# A nanobody against an HxlR-type helix-turn-helix protein

The starting design was a nanobody (VHH) whose three complementarity-determining loops, CDR1 to CDR3, lay across helix, strand and loop surfaces of an HTH hxlR-type domain-containing protein from Bacillota. All structures and binding outcomes described here came from computation, not experiment.

Target sequence: MIEYKNKKYVCLLDLGFETIRGKWKSIIICHLYKGPKRFLELQRVTSGVSQKVLTEKLKELEEEEIVERIVYAEVPPRVEYKLSEKGRELGKAMKLIEEWSVKYYGNK

Starting nanobody: QVQLVETGGGLVQPGGSLRLSCTASGFIVSYLLLTWYRQAPGKQRELVAVIEGRDGTTNYTDSVRGRFTISRDNTKNMVYLQMNSLKPEDTAVYYCNVEDIDSWGQGTQVTVSS

Predicted structure:
């Protein structure tokens, strides 16, 4: 048993999947793997997500050090989201899962 | 979608004070980047003040530094602009904005005249 933030996990793989729990986090990571995005760009590619839910997931991913929110000090200010180094490594795992899904569930 | 409503504008004499309020969604006040802009008649909209929702860090354009204070109240989902020592050149429509989302309020008029 592994304890992390007052929760118990069977093993480190169990904890790893918790970091992407739910519908949106893995999808966000996959899109940010292609490059940095502004909020509305990310909302467009995560079809169906509300601004509230997207904000919550980005905040959670940033707290987990998977996503970085960068404020560019220009006039007007510009805000972008990108994967951290930790997030990029997790993005590679997400790409492998996507490839597996295409292989076994894609239209032939 | 995010909704922003500005209040607190009005007519004031030079040297006077006003406090502008922006009612916002609670989730953006505690995380996203919030700004006040102003637009005087015949001029381009200009940045006035910025507050970072994550840590409360603030910044100001030079013409208002020391006179204006941006602040927030996460429990009331409010962003404020305290404007002191007002000058005629501060006359403008003031807008609240969420930079991450490019979401704007309708604006509130501030007029500084003797």
């Amino acid at each position: 048993m592994i304890e992390y933030k007052n929760k118990k996990y069977v093993c480190l793989l169990d904890l790893g999947f918790e970091t992407i729990r739910g519908k949106w986090k893995s999808i966000i990571i996959c899109h940010l793997y292609k490059g940095p995005k502004r909020f509305l760009e990310l909302q467009r590619v995560t079809s169906g997500v509300s601004q509230k839910v997207l904000t919550e997931k980005l905040k959670e991913l940033e707290e987990e050090e998977i996503v970085e929110r960068i404020v560019y000090a220009e006039v007007p200010p510009r805000v972008e989201y990108k994967l951290s180094e930790k997030g990029r490594e997790l993005g590679k795992a997400m790409k492998l899962i996507e490839e597996w899904s295409v292989k076994y569930y894609g239209n032939k | 979608q995010v909704q922003l409503v500005e209040t607190g504008g009005g007519l004031v004499q030079p040297g006077g004070s006003l406090r502008l309020s922006c009612t916002a969604s609670g989730f953006i006040v505690s995380y996203l980047l919030l700004t006040w802009y102003r637009q005087a008649p015949g001029k381009q909209r200009e940045l006035v003040a910025v507050i970072e929702g994550r840590d409360g860090t603030t910044n100001y354009t030079d013409s208002v530094r020391g006179r204006f204070t941006i602040s927030r109240d996460n429990t009331k989902n409010m962003v404020y602009l305290q404007m002191n020592s007002l000058k005629p050149e501060d006359t403008a429509v003031y807008y609240c904005n969420v930079e991450d989302i490019d979401s704007w309020g309708q604006g509130t008029q501030v007029t500084v005249s003797s």

Numbering runs sequentially along each chain and follows no antibody scheme. The nanobody's F27, Y31 and L32 rested on a helical stretch of the target around T55, with Y31 hydrogen-bonded to target E62. Nanobody R54 formed a salt bridge with that same glutamate, while E52 and D100 paired with target R69. Toward one edge, nanobody L33, Y37, L47 and E99 met the target loop containing P76 and P77. Toward another, nanobody I101 lay against target F39 and Q51.

Each variant was built on the best design up to that point, called the template, and compared with it. All mutations were in the nanobody.

## CDR1 and the target helix

The first variant combined Y31→L, L32→F and D100→N and was predicted to weaken binding greatly. It could not be placed reliably on the target. Leucine lacked the hydroxyl that Y31 offered target E62, phenylalanine added bulk beside target T55, and asparagine lacked the charge that had paired with target R69. Any of these could have contributed.

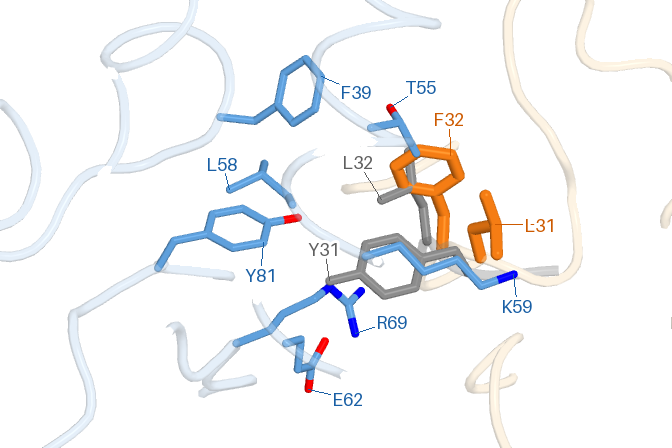
Y31→L and L32→F, overlaid on the template's pose near target T55, E62 and R69, with old side chains gray, new ones orange and target residues blue. Dashes in these pictures mark polar contacts in a single prediction; a bond that most other predictions lack is treated as absent in the text.

G26→M, F27→A and T57→S together were predicted to strengthen binding. Alanine gave up the contacts F27 had made with target Q51, K52 and T55, but methionine reached Q51 and K52 from the neighboring position. Its flexible chain may have suited the nonpolar stems of those residues, although its contribution was not isolated. Position 57 stayed clear of the target. This variant became the template.

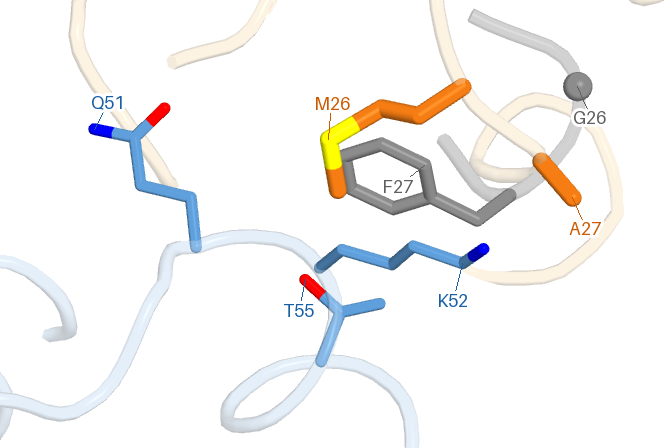
F27→A and G26→M beside target Q51, K52 and T55.

## CDR3 and the proline loop

E99→R alone was predicted to strengthen binding further. The glutamate had simply rested against target P77, whereas arginine lay along P76 and hydrogen-bonded to the backbone of P77. A proline backbone offers a carbonyl but no amide hydrogen, which suits a donor such as arginine and gives an acid no partner. The gain may have come from the new contacts, the removal of the acid, or both. R99 was carried forward.

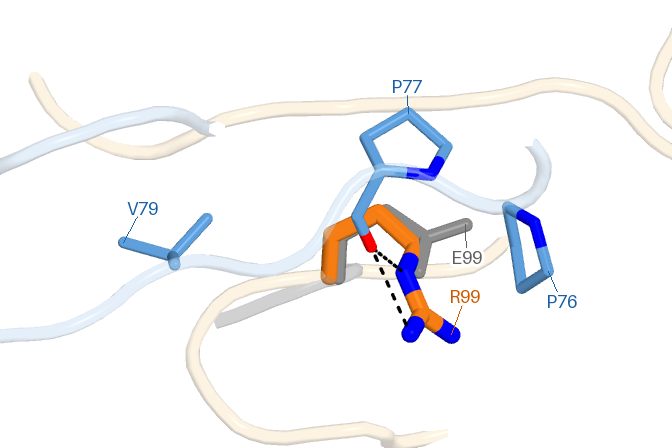
E99→R beside target P76, P77 and V79.

Predicted binding fell sharply with S30→A, V50→I and R99→D. Aspartate kept contact with target P77 but lost the backbone hydrogen bond and the contact with P76. Alanine lost the serine's faint contact with target K59, and position 50 only grazed P77 before and after. The return of an acid to the proline loop was a plausible cause, in keeping with the preceding variant.

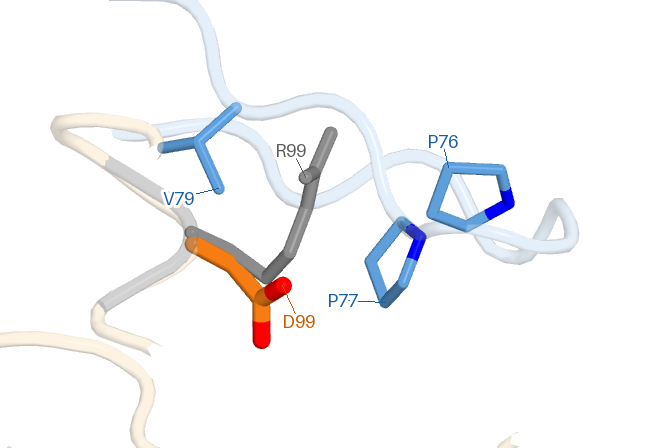
R99→D beside target P76, P77 and V79.

The combination of E52→D, R99→I and I101→L was predicted to strengthen binding. The shorter acid at 52 kept its salt bridge to target R69. Isoleucine at 99 gave up the hydrogen bond but retained a nonpolar contact with target P77, so arginine was not essential there. Leucine at 101, branching farther from the backbone than isoleucine, added target L40 to the contacts with F39 and Q51.

The surroundings shifted too. Nanobody I28 gained contact with target T55, and Y31 with target T55 and Y81. Hydrogen bonds from nanobody Y31 and R54 to the target backbone disappeared, and D100 left target R69, pairing with target R38 instead. Better nonpolar fit may have outweighed the losses, but no single mutation could be credited. All three entered the template.

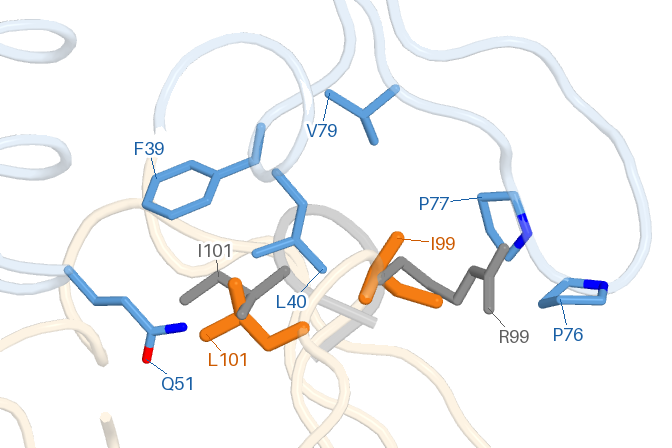
I101→L and R99→I with target F39, L40, Q51, P76 and P77.

## The charged patch at E62 and R69

A variant carrying Y31→F, L33→W and D52→N was predicted to bind much more weakly. Phenylalanine kept many of the tyrosine's contacts but, without a hydroxyl, lost the hydrogen bond to target E62. Neutral asparagine only brushed target R69, where aspartate had formed a salt bridge. Tryptophan reached the same target residues as leucine, V71, P77 and V79, while nanobody L32 came away from target T55. The lost polar interactions were likely causes, though the added bulk could also have mattered.

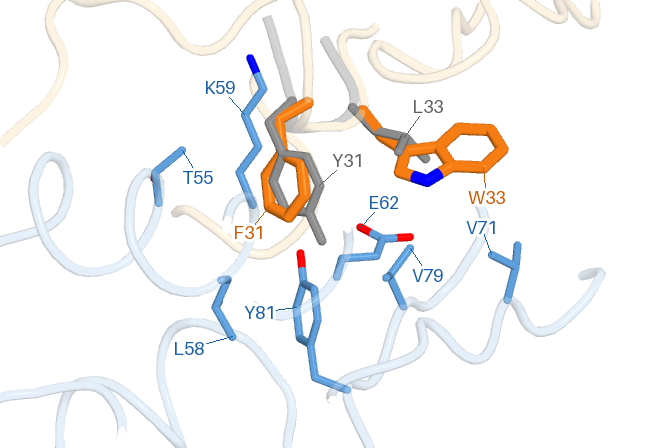
Y31→F and L33→W among target T55, E62, V71, V79 and Y81.

M26→G, R54→E and L101→S were predicted to weaken binding severely. No dependable model of the complex emerged. The mutations removed the side chain that had covered target Q51 and K52, put an acid in place of the partner of target E62, and left only a small polar group to face target F39 and L40. Charge repulsion and lost nonpolar contact were both possible explanations.

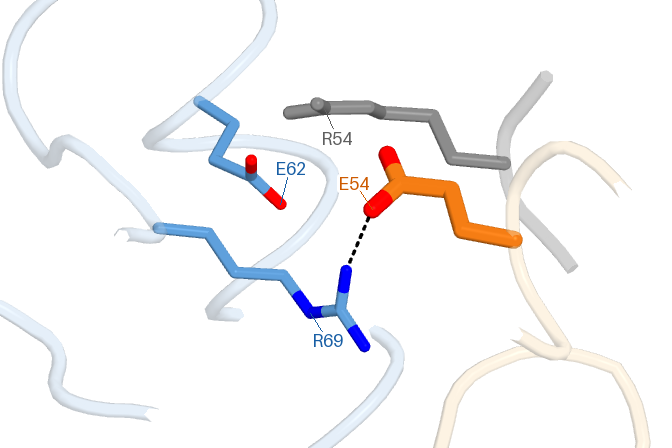
R54→E beside target E62 and R69.

With Y31→E, L33→R and L101→D, the prediction was for far weaker binding. The nanobody's position on the target became uncertain. Each mutation put a charge where a largely nonpolar side chain had been, including those against target V71 and V79 and against target F39 and L40. Burying charges on such surfaces costs hydration, which probably contributed.

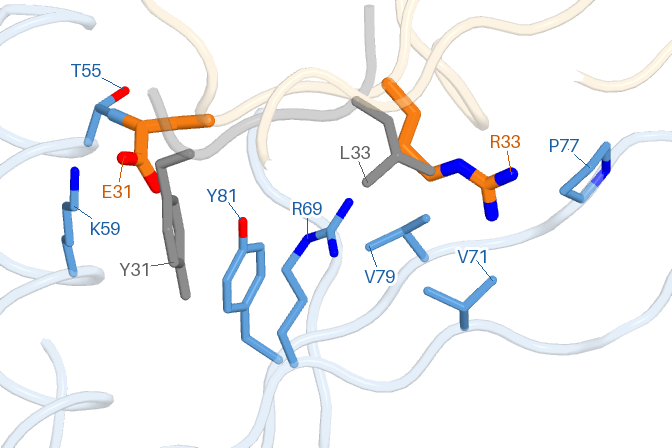
Y31→E and L33→R with target T55, K59, R69, V71 and V79.

R54→K, I99→T and D100→S were together predicted to weaken binding. Lysine preserved the salt bridge with target E62, and threonine still touched target P77. Serine met target F39 but lost the salt bridge to target R38, and nanobody L47 slipped off target P76. Keeping a positive charge at 54 was thus not enough to hold predicted binding level in this combination.

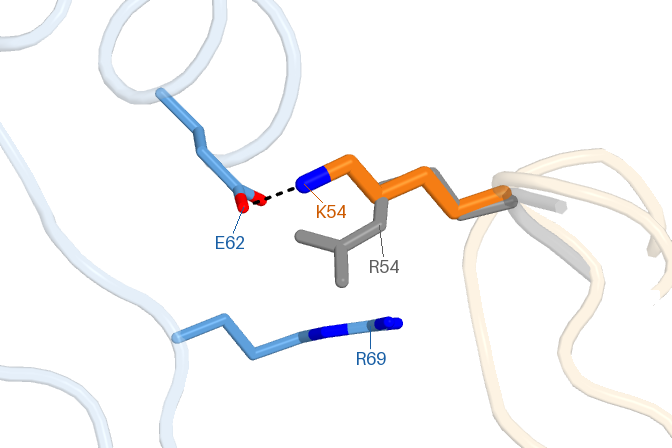
R54→K beside target E62 and R69.

A large predicted loss of binding followed I28→L, R54→Q and D100→S. Glutamine hydrogen-bonded to target E62 and R69 but could not form a salt bridge, and serine again gave up the pairing with target R38. Leucine at 28 scarcely reached target T55. The backbone hydrogen bond from nanobody Y31 to target R69 also went, as did the contact of L32 with target F39. Beside the preceding variant, this suggested that charge at 54 mattered, though the accompanying mutations differed.

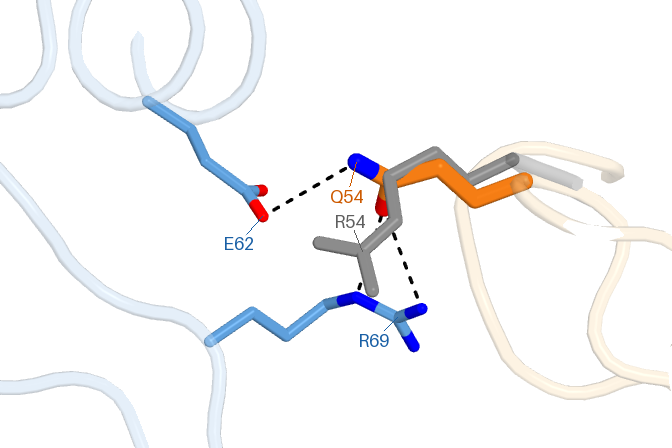
R54→Q beside target E62 and R69.

## The margins of CDR1 and the F39 patch

On its own, S30→K was predicted to weaken binding. Serine had lightly touched target K59, whereas lysine made no persistent contact. Repulsion between the two lysines was conceivable, but the contacts alone did not explain the result.

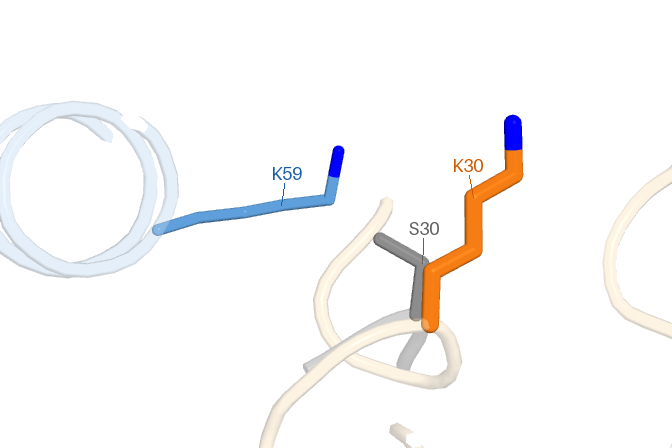
S30→K near target K59.

The variant with D52→E, R54→E and L101→T was predicted to weaken binding markedly. Its placement was too uncertain for contacts to be assigned. Glutamate at 52 had paired with target R69 in the starting design, so suspicion fell more on the acid introduced opposite target E62 and on the smaller, more polar residue facing target F39 and L40.

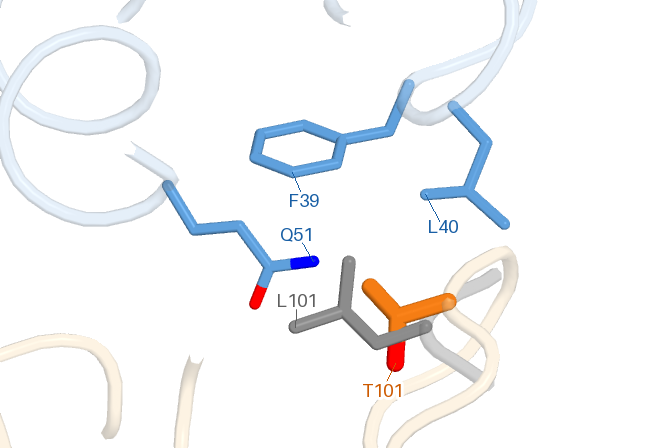
L101→T with target F39, L40 and Q51.

L34→P left predicted binding essentially unchanged. Neither side chain engaged the target, although neighboring nanobody L33 lost contact with target P77. Proline restricts the backbone, so this apparent tolerance gave little assurance about the nanobody's stability. The template kept L34.

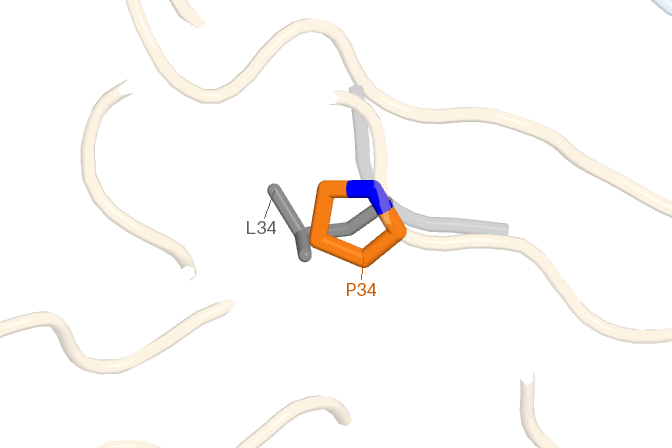
L34→P, with no target residue close enough to be drawn.

L32→F, D100→T and L101→I were predicted to reduce binding substantially. Phenylalanine met the same target residues as leucine, F39 and T55. Threonine traded the salt bridge with target R38 for contact with target V79, and isoleucine no longer reached target L40. Nanobody Y31 gained a hydrogen bond to target Y81, but V2 and M26 lost their hold on target Q51, and I28 left target T55. These scattered losses suggested that the nanobody had shifted against the helix.

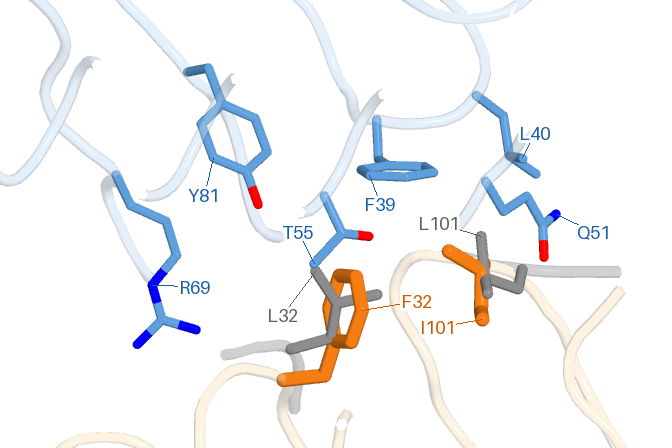
L32→F and L101→I among target F39, L40, Q51 and T55.

V29→F made no appreciable difference to predicted binding. Position 29 stayed away from the target with either side chain, so the ring added nothing to the interface. Nanobody I28 lost its contact with target T55 at no evident cost. The mutation was not carried forward.

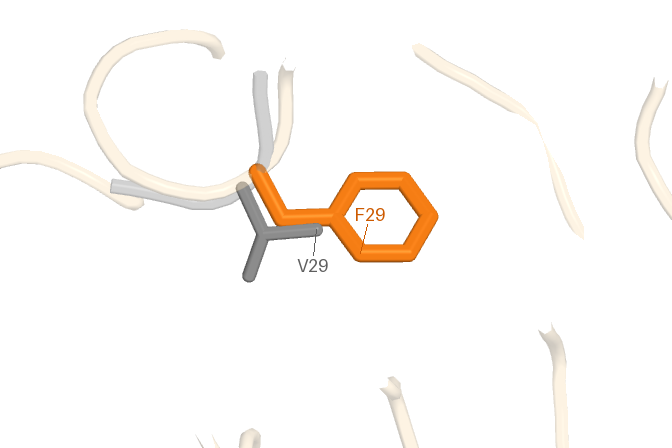
V29→F, with no target residue near enough to be shown.

## The center of CDR1 and its neighboring loops

Y31→G, L32→K and I99→S were predicted to weaken binding greatly. The model settled on no reliable arrangement. Glycine removed a ring that had spanned the target from T55 to Y81, lysine brought a charge to where leucine had met target F39, and serine offered little nonpolar surface to target P77. The damage could not be apportioned among them.

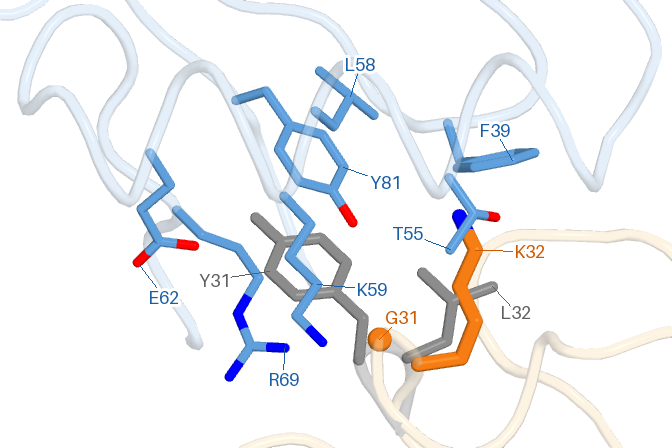
Y31→G and L32→K, overlaid on the template's pose near target F39, T55, E62 and Y81.

For I28→A, D100→A and L101→H, predicted binding dropped steeply. No trustworthy complex was obtained. The alanines shortened the side chain that had touched target T55 and removed the acid that had paired with target R38, while histidine presented a polar ring to target F39 and L40. Since the I28 contact had been lost harmlessly with V29→F, the CDR3 mutations seemed the likelier causes.

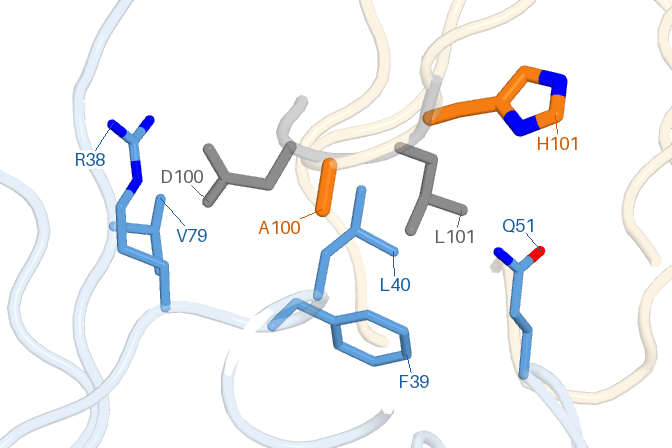
D100→A and L101→H, overlaid on the template's pose near target R38, F39, L40 and Q51.

The set D52→E, R54→G and I99→E was predicted to weaken binding considerably. Position 52 kept its salt bridge with target R69, but glycine abandoned target E62, and an acid again lay against target P77. Nanobody D100 moved from target R38 back to its original partners, R69, V79 and Y81, while L32 lost target F39 and L47 lost target P76. The recovered contacts apparently could not offset the losses.

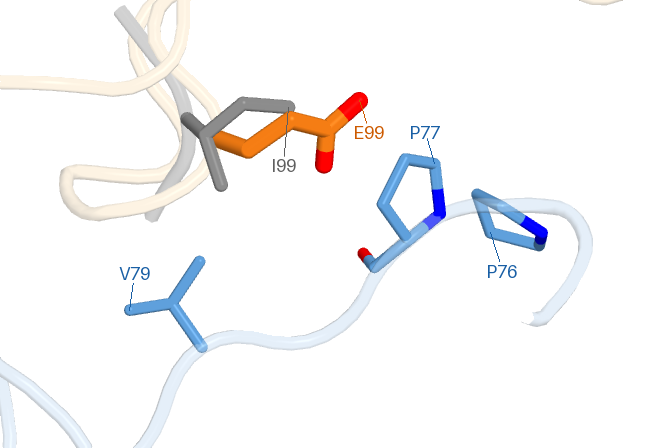
I99→E beside target P76, P77 and V79.

Y31→D alone was predicted to weaken binding sharply. Aspartate still touched target T55 and formed a salt bridge with target K59, but it lost the tyrosine's contacts with target L58, E62, R69 and Y81, including the hydrogen bonds. Nanobody L32 also came off T55. This variant isolated the importance of Y31 and suggested that an ion pair was a poor substitute for a broad, hydrogen-bonded ring.

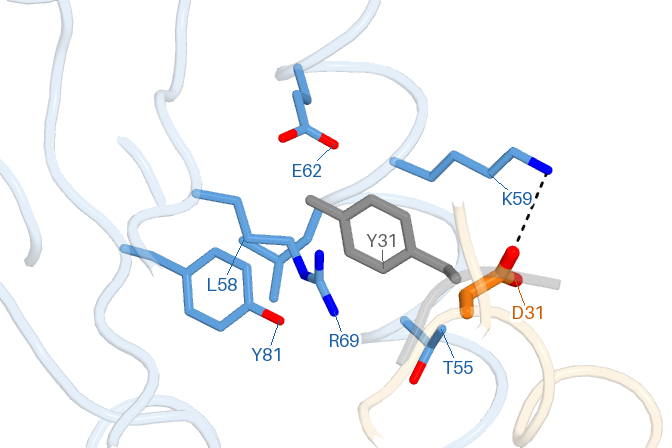
Y31→D among target T55, L58, K59, E62, R69 and Y81.

## The assembled interface

The best design overall was the template that arose from E52→D, R99→I and I101→L. Relative to the start, it carried G26→M, F27→A, E52→D, T57→S, E99→I and I101→L. It was predicted to bind far more strongly than the starting design, and its interface was modelled with confidence.

Final nanobody: QVQLVETGGGLVQPGGSLRLSCTASMAIVSYLLLTWYRQAPGKQRELVAVIDGRDGSTNYTDSVRGRFTISRDNTKNMVYLQMNSLKPEDTAVYYCNVIDLDSWGQGTQVTVSS

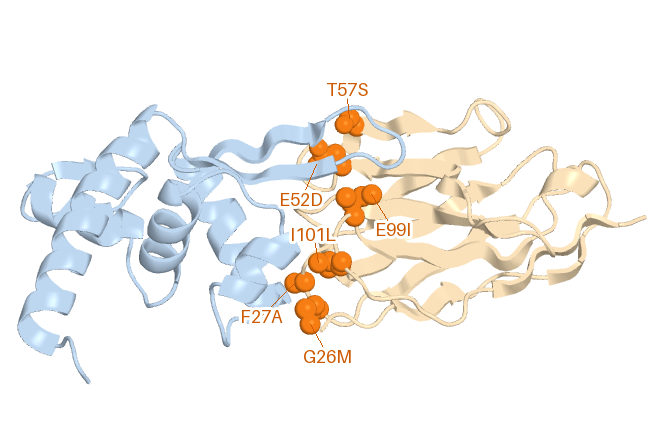
The whole final complex, with the target pale blue, the nanobody pale orange and side chains that differ from the start as orange spheres.

## What the target asks of a binder

The predictions favored tyrosine at nanobody position 31, with its ring against the target helix and Y81 and its hydroxyl toward target E62. Around it, they favored complementary charges: arginine at 54 for target E62, aspartate at 52 for target R69, and aspartate at 100 for target R38.

The favored nonpolar contacts came from moderately sized side chains. These were leucine at 101 for target F39 and L40, leucines at 32 and 33 for the surfaces around target T55 and V79, and methionine at 26 for target Q51 and K52. Against the proline loop, position 99 accepted arginine or isoleucine. Apart from tyrosine at 31 and arginine at 99, these preferences rested on combined mutations and were less certain.

The predictions argued against acids at 31, 54 and 99, lysine at 30, neutral replacements at 52, 54 and 100, polar residues at 101, and bulkier or charged residues at 32 and 33. The mutations tried at 29 and 34, away from the target, offered no predicted gain.